Binding a bacterial ATPase with an antibody, one round at a time

What does an antibody meet first on this target? The most distinctive feature is a tyrosine near the end of a helix, followed by a short loop that carries an aspartate. The target is an ATPase from bacteria, possibly just one domain of it, and the binder is an antibody Fv, a heavy and a light variable domain. Everything here, structures and outcomes alike, is computed by a model that judges predicted interfaces; nothing is measured.

Target sequence: MKIAIPTAQGKLAMHFGHCETFTLIDVADQTITTTEEVQAPPHEPGLLPRWLGEKGVSHIIAGGMGQHAQQLFGNQNINVIVGAPAETASELVTRYLAGDLTTGINLCDH
Starting binder: VH: QVQLVQSGAEVKKPGASVKVSCKASGYNFTNSFTHWVRQAPGQGLEWIGEFRLVINKPNYNEKFKSKATMTVDTSTNTAYMELSSLRSEDTAVYYCASFEVGKYEGGIEYWGQGTLVTVSS VL: DIQMTQSPSSLSASVGDRVTITCSASSSVDYLYWYQQKPGKAPKLLIYDASKLASGVPSRFSGSGSGTDYTFTISSLQPEDIATYYCQQKRGDSRTFGQGTKVEIK

Backbone model:
């Protein structure tokens, strides 16, 4: 599995659509195997879900994400987790895999 | 509304196997952990293990690794637990239970009605 | 393996009484939960992370503690609180229930 986290300065960026980087984390047998930072493409409607889909991303963990963007990720067979706190990508993934990640309000829900 | 609906009671002889089903509805099954818990008559709760839907992998209590096999069918949102080599001490109510990631920090919020498995000669 | 010991194993109290149940772990745990099981029913989550109430749980229920020693309190016992109460620990990939405490009304 491959999990994308929009990041700024090593932590989750609160708005996925305006971040300059994504941290991509590969997971095998419940263990983080690789961590990679990639530069986001220019912001265009629908580009990020397709771009992440082409990279083989299966999951995205984000702070805020609008309902239309969530649908576009779903169309790419990417599972969406919203309301995640501003923590490091590795901490978010570790807690997600253990089932103890806490999520709050999706401020971009409209 | 969330529901976990389990298969009906089973009566088995020692040495047989049983497979209990647990059909989930009303929550995101693939973003969840499904647990199995047993309770022998008049006794406390005992954790058998969990199926981590988020990574599609089981995690067993060491005591039950050779007794229980947990599987899922995501096309029907159904979890299964098979118990092998049944003995009379395996007589219990078996619960499936679940939580979605993001709530209660791993607290098990949803519970099925339980399935009585009776093992007698 | 972390063992969880509840005390007392049973108690009987009057409506309006304060009830206290303890749960002791053989070593430090990562998370502690409290469950209520009424006769003939499945368990119900009351408290998570030692002290946080699940949604819809009455405020007369509370929990406290850290490390190895945890306390569950019913501030004013009600007739509908007749149940067996279980603590559960989580540490890493492992979970253990306490043996349970049966609460009855005098």
């Amino acid at each position: 599995m491959k999990i994308a986290i929009p990041t700024a300065q090593g932590k989750l960026a609160m708005h996925f659509g305006h971040c300059e980087t994504f941290t991509l984390i590969d997971v095998a047998d419940q263990t983080i195997t690789t961590t990679e930072e990639v530069q986001a493409p220019p912001h265009e409607p629908g580009l990020l879900p397709r771009w992440l889909g082409e990279k083989g991303v299966s999951h995205i963990i984000a702070g805020g994400m609008g309902q239309h963007a969530q649908q576009l990720f779903g169309n790419q067979n990417i599972n969406v987790i919203v309301g995640a706190p501003a923590e490091t990508a590795s901490e978010l993934v570790t807690r997600y895999l253990a089932g103890d990640l806490t999520t709050g309000i999706n401020l971009c829900d409209h | 509304q969330v529901q976990l609906v389990q298969s009906g009671a089973e009566v088995k002889k020692p040495g047989a196997s049983v497979k209990v089903s647990c059909k989930a509805s009303g929550y995101n099954f693939t973003n969840s952990f499904t647990h199995w818990v047993r309770q022998a008559p008049g006794q406390g709760l005992e954790w058998i293990g969990e199926f981590r839907l988020v990574i599609n992998k089981p995690n067993y209590n060491e005591k039950f690794k050779s007794k229980a096999t947990m599987t899922v069918d995501t096309s029907t949102n159904t979890a299964y637990m098979e118990l092998s080599s049944l003995r009379s001490e395996d007589t219990a109510v078996y619960y499936c239970a679940s939580f979605e990631v993001g709530k209660y920090e791993g607290g098990i919020e949803y519970w099925g009605q339980g399935t009585l498995v009776t093992v007698s000669s | 393996d972390i063992q969880m010991t509840q005390s007392p194993s049973s108690l009987s109290a009057s409506v309006g009484d304060r009830v206290t149940i303890t749960c002791s772990a053989s070593s430090s745990v990562d998370y502690l939960y409290w469950y209520q099981q009424k006769p003939g029913k499945a368990p119900k989550l009351l408290i998570y992370d030692a002290s946080k109430l699940a949604s819809g749980v009455p405020s007369r229920f509370s929990g406290s503690g850290s490390g190895t020693d945890y306390t569950f309190t019913i501030s004013s016992l009600q007739p509908e609180d007749i149940a067996t109460y279980y603590c559960q620990q989580k540490r890493g990939d492992s979970r253990t229930f306490g043996q349970g405490t049966k609460v009855e009304i005098k």

How are residues named? Binder residues carry the prefix H: or L: for the heavy or light chain, and target residues carry none. Numbering runs sequentially along each chain as shown.

Where does the starting binder sit? The tyrosine is Y96, in the helix stretch R95 to A98, and the loop runs from G99 to T103. In the model, H:N31 hydrogen-bonds to Y96 and H:V54 and H:V101 pack against it. H:F33 covers A98 and G99, H:F99 also rests on G99, and the backbone of H:G102 pairs with L101 and T103. L:Y31 and L:K90 hold D100. Off to one side, H:R52 and H:I55 reach Q30. Each round below mutates the incumbent, the best design so far.

1. Is the H:R52→Y variant predicted to bind the target more strongly? No, it appears to bind much more weakly, so the incumbent stays. H:R52 lies in CDR-H2, where its side chain hydrogen-bonds to Q30. With tyrosine there, the model finds no placement it trusts, so no replacement contact can be claimed. A likely reason is that a bulky aromatic ring is a poor stand-in for a long, flexible, charged chain.

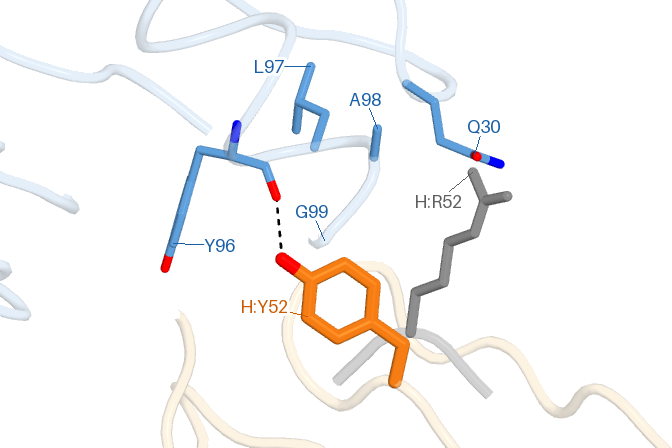
H:R52→Y, with the old side chain in gray, the new one in orange and target residues Q30, Y96, L97, A98 and G99 in blue. The close-ups each come from a single predicted structure, whose polar contacts are dashed; the text follows the consensus of the predictions, so the two can differ.

2. Is the H:R52→D variant a stronger or weaker binder than the incumbent? Weaker, by a large predicted margin, and it is not carried forward. The hydrogen bond from H:R52 to Q30 is again what is at stake, and again the model offers no dependable pose for the mutant. Aspartate is short and negative where arginine is long and positive, and that reversal of charge probably suits this spot badly.

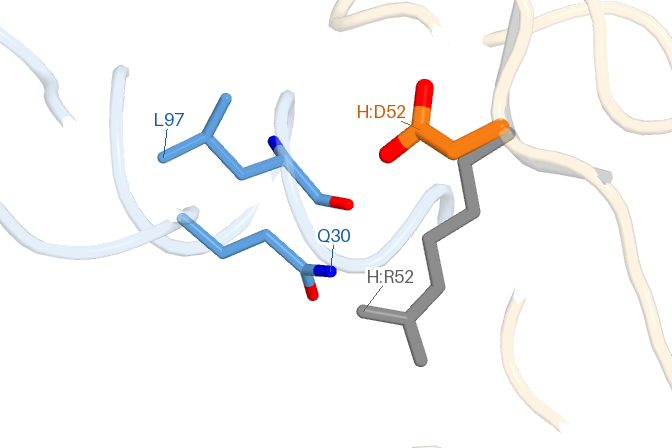
H:R52→D laid onto the earlier design's pose, with target residues Q30 and L97.

3. Could H:F99→H weaken the interaction with the target? Yes, it likely weakens it a great deal, and the incumbent remains. H:F99, in CDR-H3, packs its ring on G99, a residue with no side chain of its own. Histidine keeps a ring but makes it smaller and more polar, which may cost the greasy contact. The predicted pose is too uncertain to show where the new ring goes.

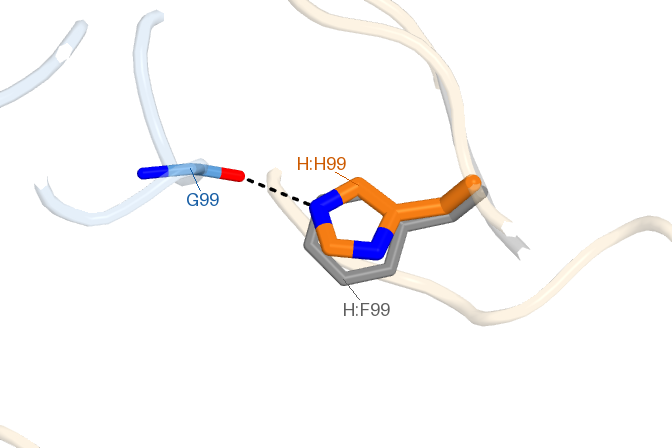
H:F99→H beside target residue G99.

4. Would H:G106→A leave the binder binding the target any differently from the incumbent? Yes, more strongly by prediction, and the variant becomes the new incumbent. H:G106 sits in CDR-H3, only grazing G99 and D100, and the alanine does no more than that. Elsewhere, H:K57 gains a salt bridge with D29 while L:K90 loses its hydrogen bond to the backbone of A98. This mixed exchange doesn't clearly explain the gain.

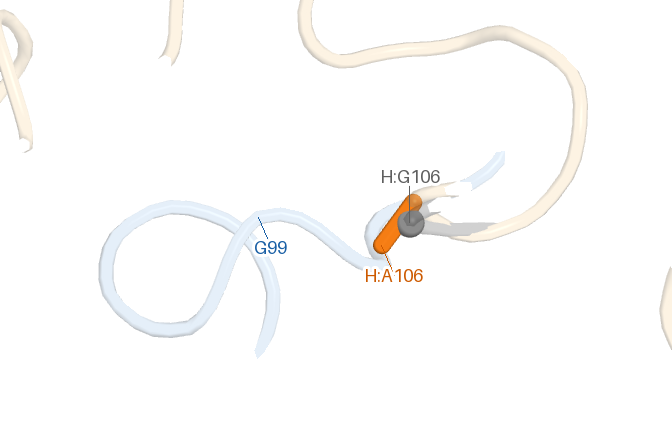
H:G106→A beside target residue G99.

5. Quick question: does pairing H:I55→K with L:Y31→F make the binder bind the target better? No, it is predicted to bind far worse, and the pair is dropped. H:I55, in CDR-H2, packs on Q30; L:Y31, in CDR-L1, both hydrogen-bonds to D100 and packs on it. Lysine brings a charge to a greasy position, and phenylalanine lacks the hydroxyl that tyrosine can use for hydrogen bonding. Either could hurt, but the model gives no reliable pose and the round can't separate them.

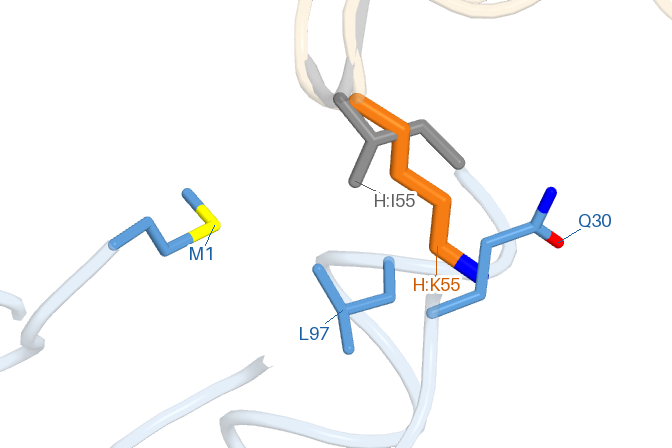
H:I55→K laid onto the earlier design's pose, with target residues M1, Q30 and L97.

6. Would you keep the variant with H:V54→T and L:Y31→F, or drop it? Drop it; predicted binding suffers badly. H:V54, in CDR-H2, packs on Y96, while L:Y31 holds D100 as before. Threonine is close to valine in size but more polar, so it may be less at home against the tyrosine ring. The light-chain mutation came along too, so the blame stays shared, and neither new side chain is placed with confidence.

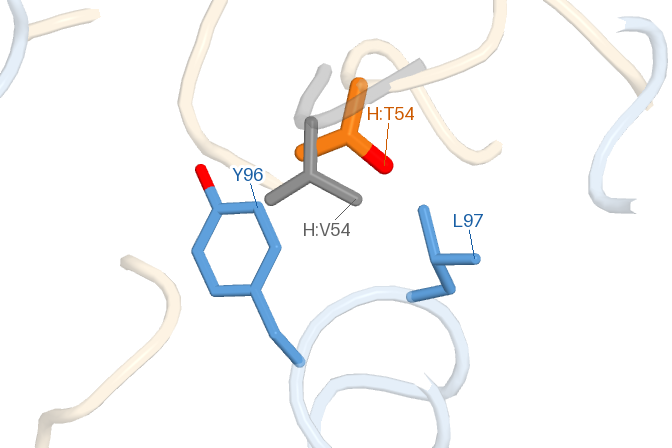
H:V54→T, with target residues Y96 and L97.

7. Is the L:Y31→G variant predicted to bind the target more strongly? No, it appears to bind more weakly, and the incumbent holds. This time the light-chain position is tested alone. Tyrosine gives D100 a hydrogen bond and a packing surface; glycine, with no side chain, keeps no steady contact with the target. The loss of both interactions is the likely cause.

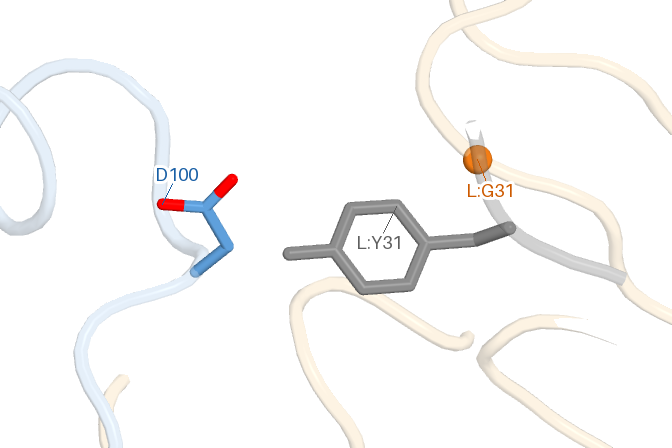
L:Y31→G beside target residue D100.

8. Is the variant with H:T30→I and H:I55→L a stronger or weaker binder than the incumbent? Stronger, by prediction, and it takes over as the incumbent. H:T30, in CDR-H1, merely grazes N79, whereas isoleucine packs on it. H:L55 keeps the contact with Q30 and adds L97. Nearby, H:N28 and H:N31 gain hydrogen bonds to N79, and H:N31 also packs on I81. More greasy surface at the edge of the site probably helps, though this round alone can't divide the credit.

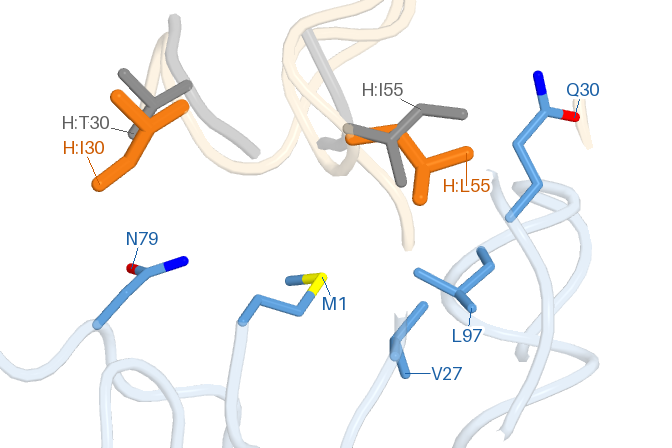
H:I55→L and H:T30→I, with target residues M1, V27, Q30, N79 and L97.

9. Could H:I30→E weaken the interaction with the target? Yes, it likely weakens it, so isoleucine stays. H:I30 packs on N79, and glutamate only skims the same residue. Swapping a greasy side chain for a charged one probably gives up the packing without earning a polar contact in return.

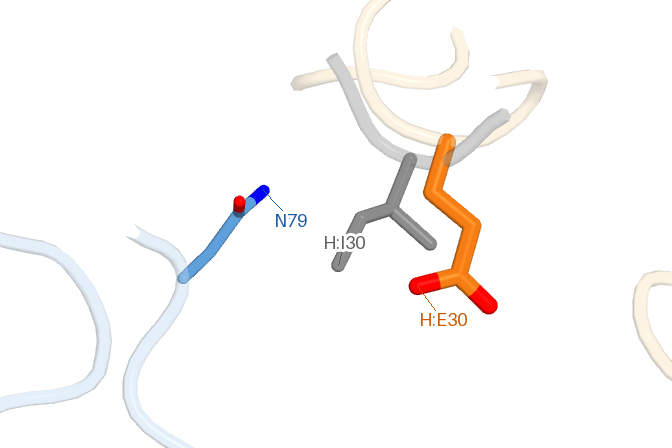
H:I30→E beside target residue N79.

10. Would H:V54→I leave the binder binding the target any differently from the incumbent? Yes, more weakly by prediction, and valine is retained. Isoleucine still packs on Y96 and L97, just as H:V54 does. The change shows up elsewhere: H:N28, H:I30 and H:N31 all lose their contacts with N79, while H:E105 gains a hydrogen bond to T102 and H:A106 packs on D100. The slightly larger side chain may shift the binder enough to loosen CDR-H1.

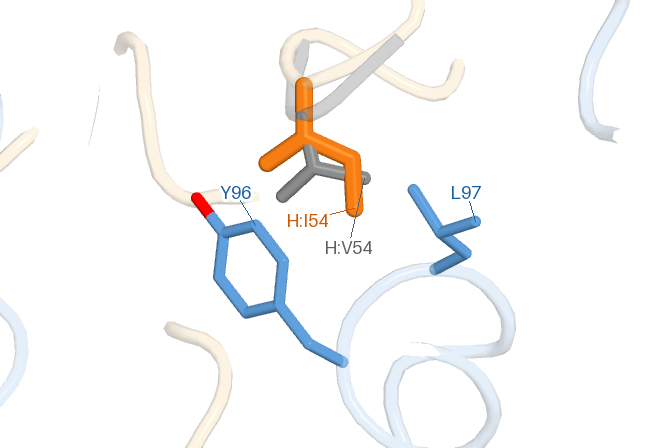
H:V54→I, with target residues Y96 and L97.

11. Quick question: does H:F99→I make the binder bind the target better? No, it is predicted to bind far worse, and the incumbent is unchanged. H:F99 packs on G99, and the model can't place isoleucine there with any assurance. Isoleucine is greasy but not aromatic, so greasiness alone doesn't seem to be enough; a broad, flat ring may be what covers the glycine.

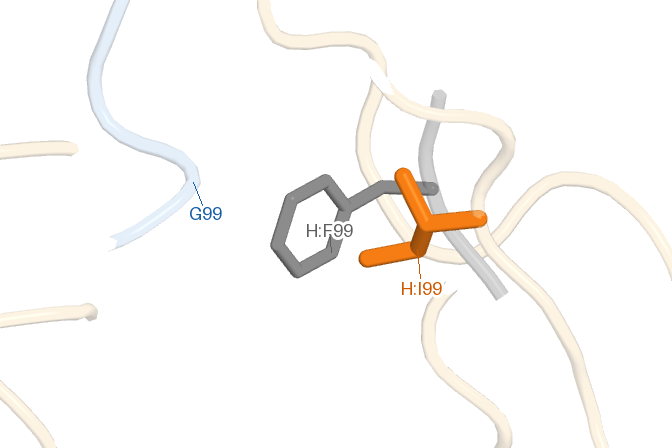
H:F99→I beside target residue G99.

12. Would you keep the H:L55→I variant or drop it? Either way; predicted binding doesn't shift noticeably, and the incumbent stays as it was. Isoleucine still packs on Q30 but gives up L97, and H:V54 loses its touch on L97 as well. These contacts seem to matter little to the prediction. Because this variant keeps H:I30 while restoring the original residue at 55, it also suggests that most of the gain in round 8 came from H:T30→I.

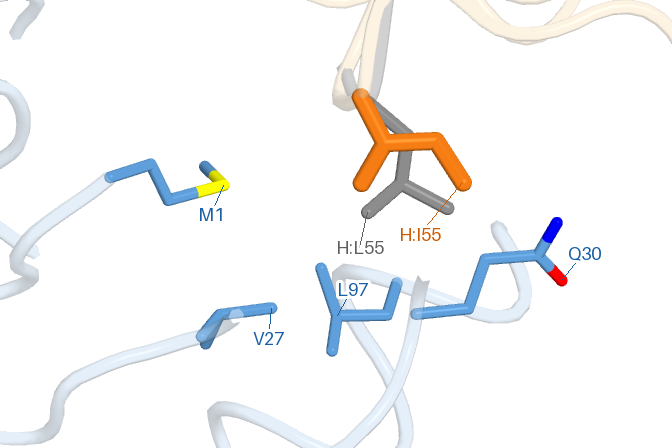
H:L55→I, with target residues M1, V27, Q30 and L97.

13. Is the variant with H:N31→D and H:F33→V predicted to bind the target more strongly? No, it appears to bind much more weakly, and neither mutation is kept. Both positions are in CDR-H1. H:N31 hydrogen-bonds to N79 and Y96 and packs on I81 and Y96; H:F33 packs on A98 and G99. Aspartate adds a negative charge and valine removes an aromatic ring, so either may be at fault. No trustworthy pose emerges to tell them apart.

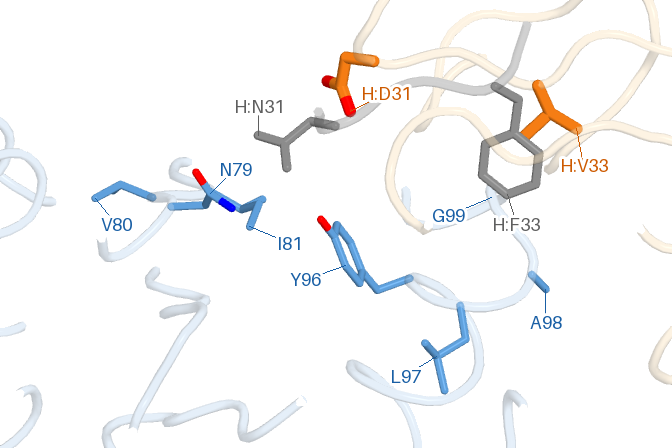
H:N31→D and H:F33→V, with target residues N79, V80, I81, Y96, L97, A98 and G99.

14. Is the H:L55→F variant a stronger or weaker binder than the incumbent? Weaker, by a wide predicted margin, and leucine remains. H:L55 packs on Q30 and L97. Phenylalanine is greasy too, but bulkier, and the model can't settle on a position for it. Size is the likely problem, since isoleucine and leucine are both tolerated here.

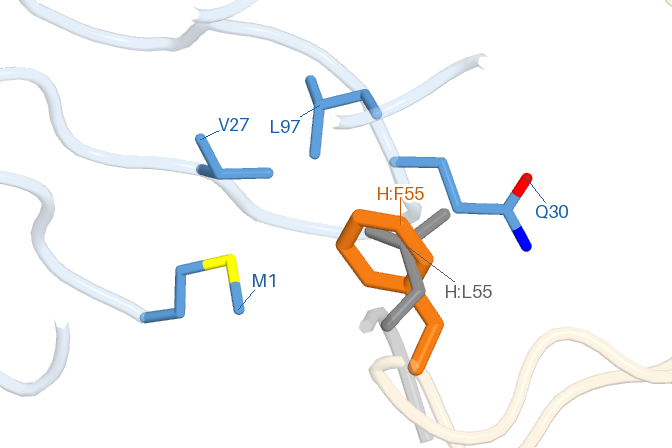
H:L55→F, with target residues M1, V27, Q30 and L97.

15. Could H:R52→N together with H:E105→L weaken the interaction with the target? Unlikely; the pair is predicted to strengthen it, and it becomes the incumbent. H:R52 gives up its hydrogen bond to Q30, and the asparagine side chain bonds to the backbone of L97 instead. H:E105, in CDR-H3, lightly touches G99, D100 and T102, while leucine packs on D100. H:N31 loses its contacts with N79 and I81 and its packing on Y96, so the gain comes at a price. Removing a negative charge near D100 may help, but the two mutations share the credit.

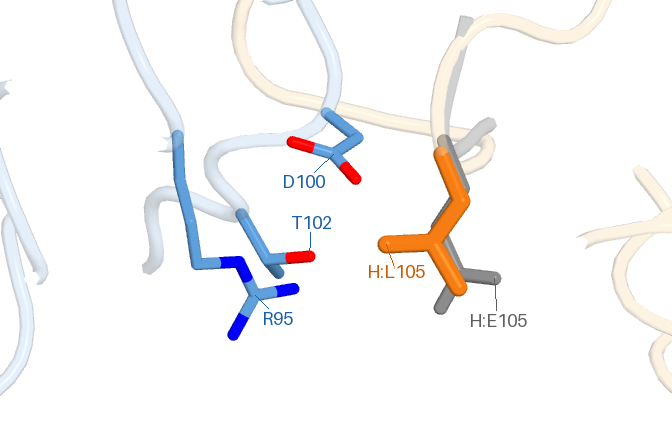
H:E105→L, with target residues R95, D100 and T102.

16. Would H:F33→Y with H:V101→K leave the binder binding the target any differently from the incumbent? Yes, much more weakly by prediction, and both are discarded. H:F33 packs on A98 and G99; H:V101, in CDR-H3, packs on Y96 and G99. Tyrosine adds a polar hydroxyl and lysine a charge to what are greasy contacts, which may be the trouble. The mutant pose is unreliable, and the effects remain entangled.

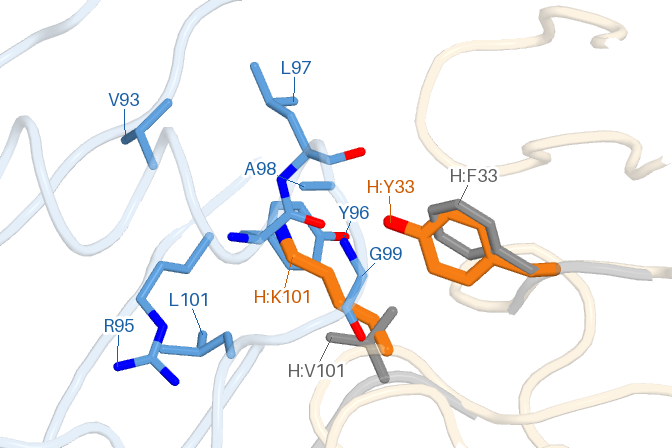
H:F33→Y and H:V101→K laid onto the earlier design's pose, with target residues V93, R95, Y96, L97, A98, G99 and L101.

17. Quick question: does combining H:I30→S with H:V101→W make the binder bind the target better? No, it is predicted to bind far worse, and the incumbent stands. H:I30 packs on N79, and H:V101 packs on Y96 and G99. Serine is small and polar, while tryptophan is much larger than valine and may not fit. With no firm pose for either, the share of each is unknown.

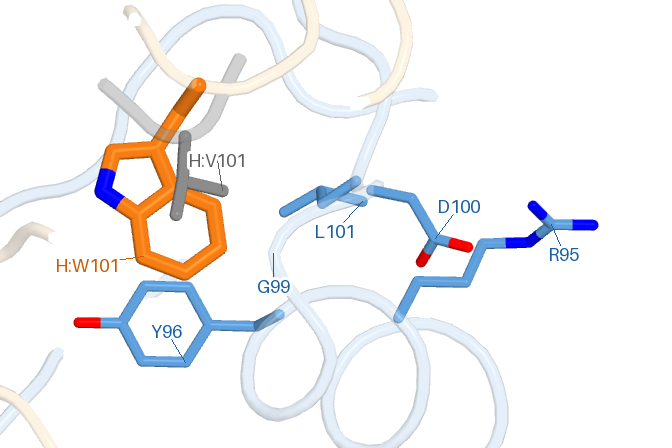
H:V101→W, with target residues R95, Y96, G99, D100 and L101.

Which design finishes on top? It is the variant from round 15, carrying H:T30→I, H:R52→N, H:I55→L, H:E105→L and H:G106→A. It is predicted to bind much more strongly than the starting binder, and the model is confident in its interface.

Final binder: VH: QVQLVQSGAEVKKPGASVKVSCKASGYNFINSFTHWVRQAPGQGLEWIGEFNLVLNKPNYNEKFKSKATMTVDTSTNTAYMELSSLRSEDTAVYYCASFEVGKYLAGIEYWGQGTLVTVSS VL: DIQMTQSPSSLSASVGDRVTITCSASSSVDYLYWYQQKPGKAPKLLIYDASKLASGVPSRFSGSGSGTDYTFTISSLQPEDIATYYCQQKRGDSRTFGQGTKVEIK

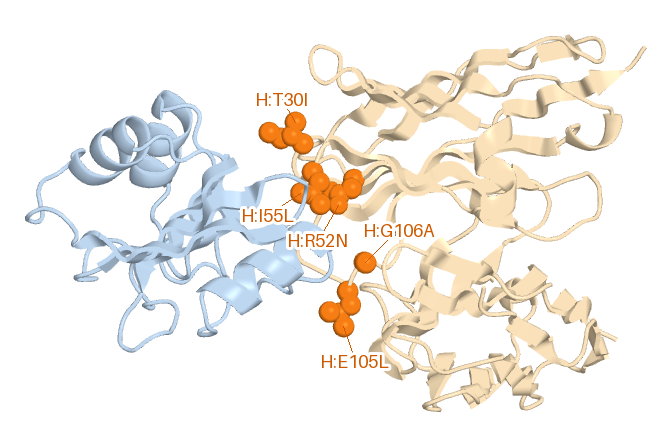
The whole final complex, with the target in pale blue, the binder in pale orange and the side chains that differ from the start as orange spheres.

So what does this target want from a binder? The predictions favor a greasy, closely fitted surface over Y96 and the helix end, with polar contacts at chosen points. At H:99 they favor phenylalanine, since histidine and isoleucine each fail alone. At H:54 valine does best: isoleucine alone is worse, and threonine fails in company. H:55 accepts leucine or isoleucine but not phenylalanine, and lysine there fails only as part of a pair. At H:30, isoleucine looks better than threonine or glutamate.

What about the polar points? L:Y31 earns its place on D100, as the glycine mutation shows; phenylalanine there has never been tested alone. At H:52, tyrosine and aspartate both look poor, while asparagine belongs to a winning pair, perhaps because it is compact, polar and uncharged. Leucine at H:105 shares that credit. In the final model, the backbone of H:G102 still pairs with L101 and T103, and H:K57 hydrogen-bonds to Q30.

What should be avoided? Charge or extra bulk at the greasy positions is the main risk. The advice to keep H:N31, H:F33 and H:V101 is more tentative, because their mutations were only ever tried in pairs.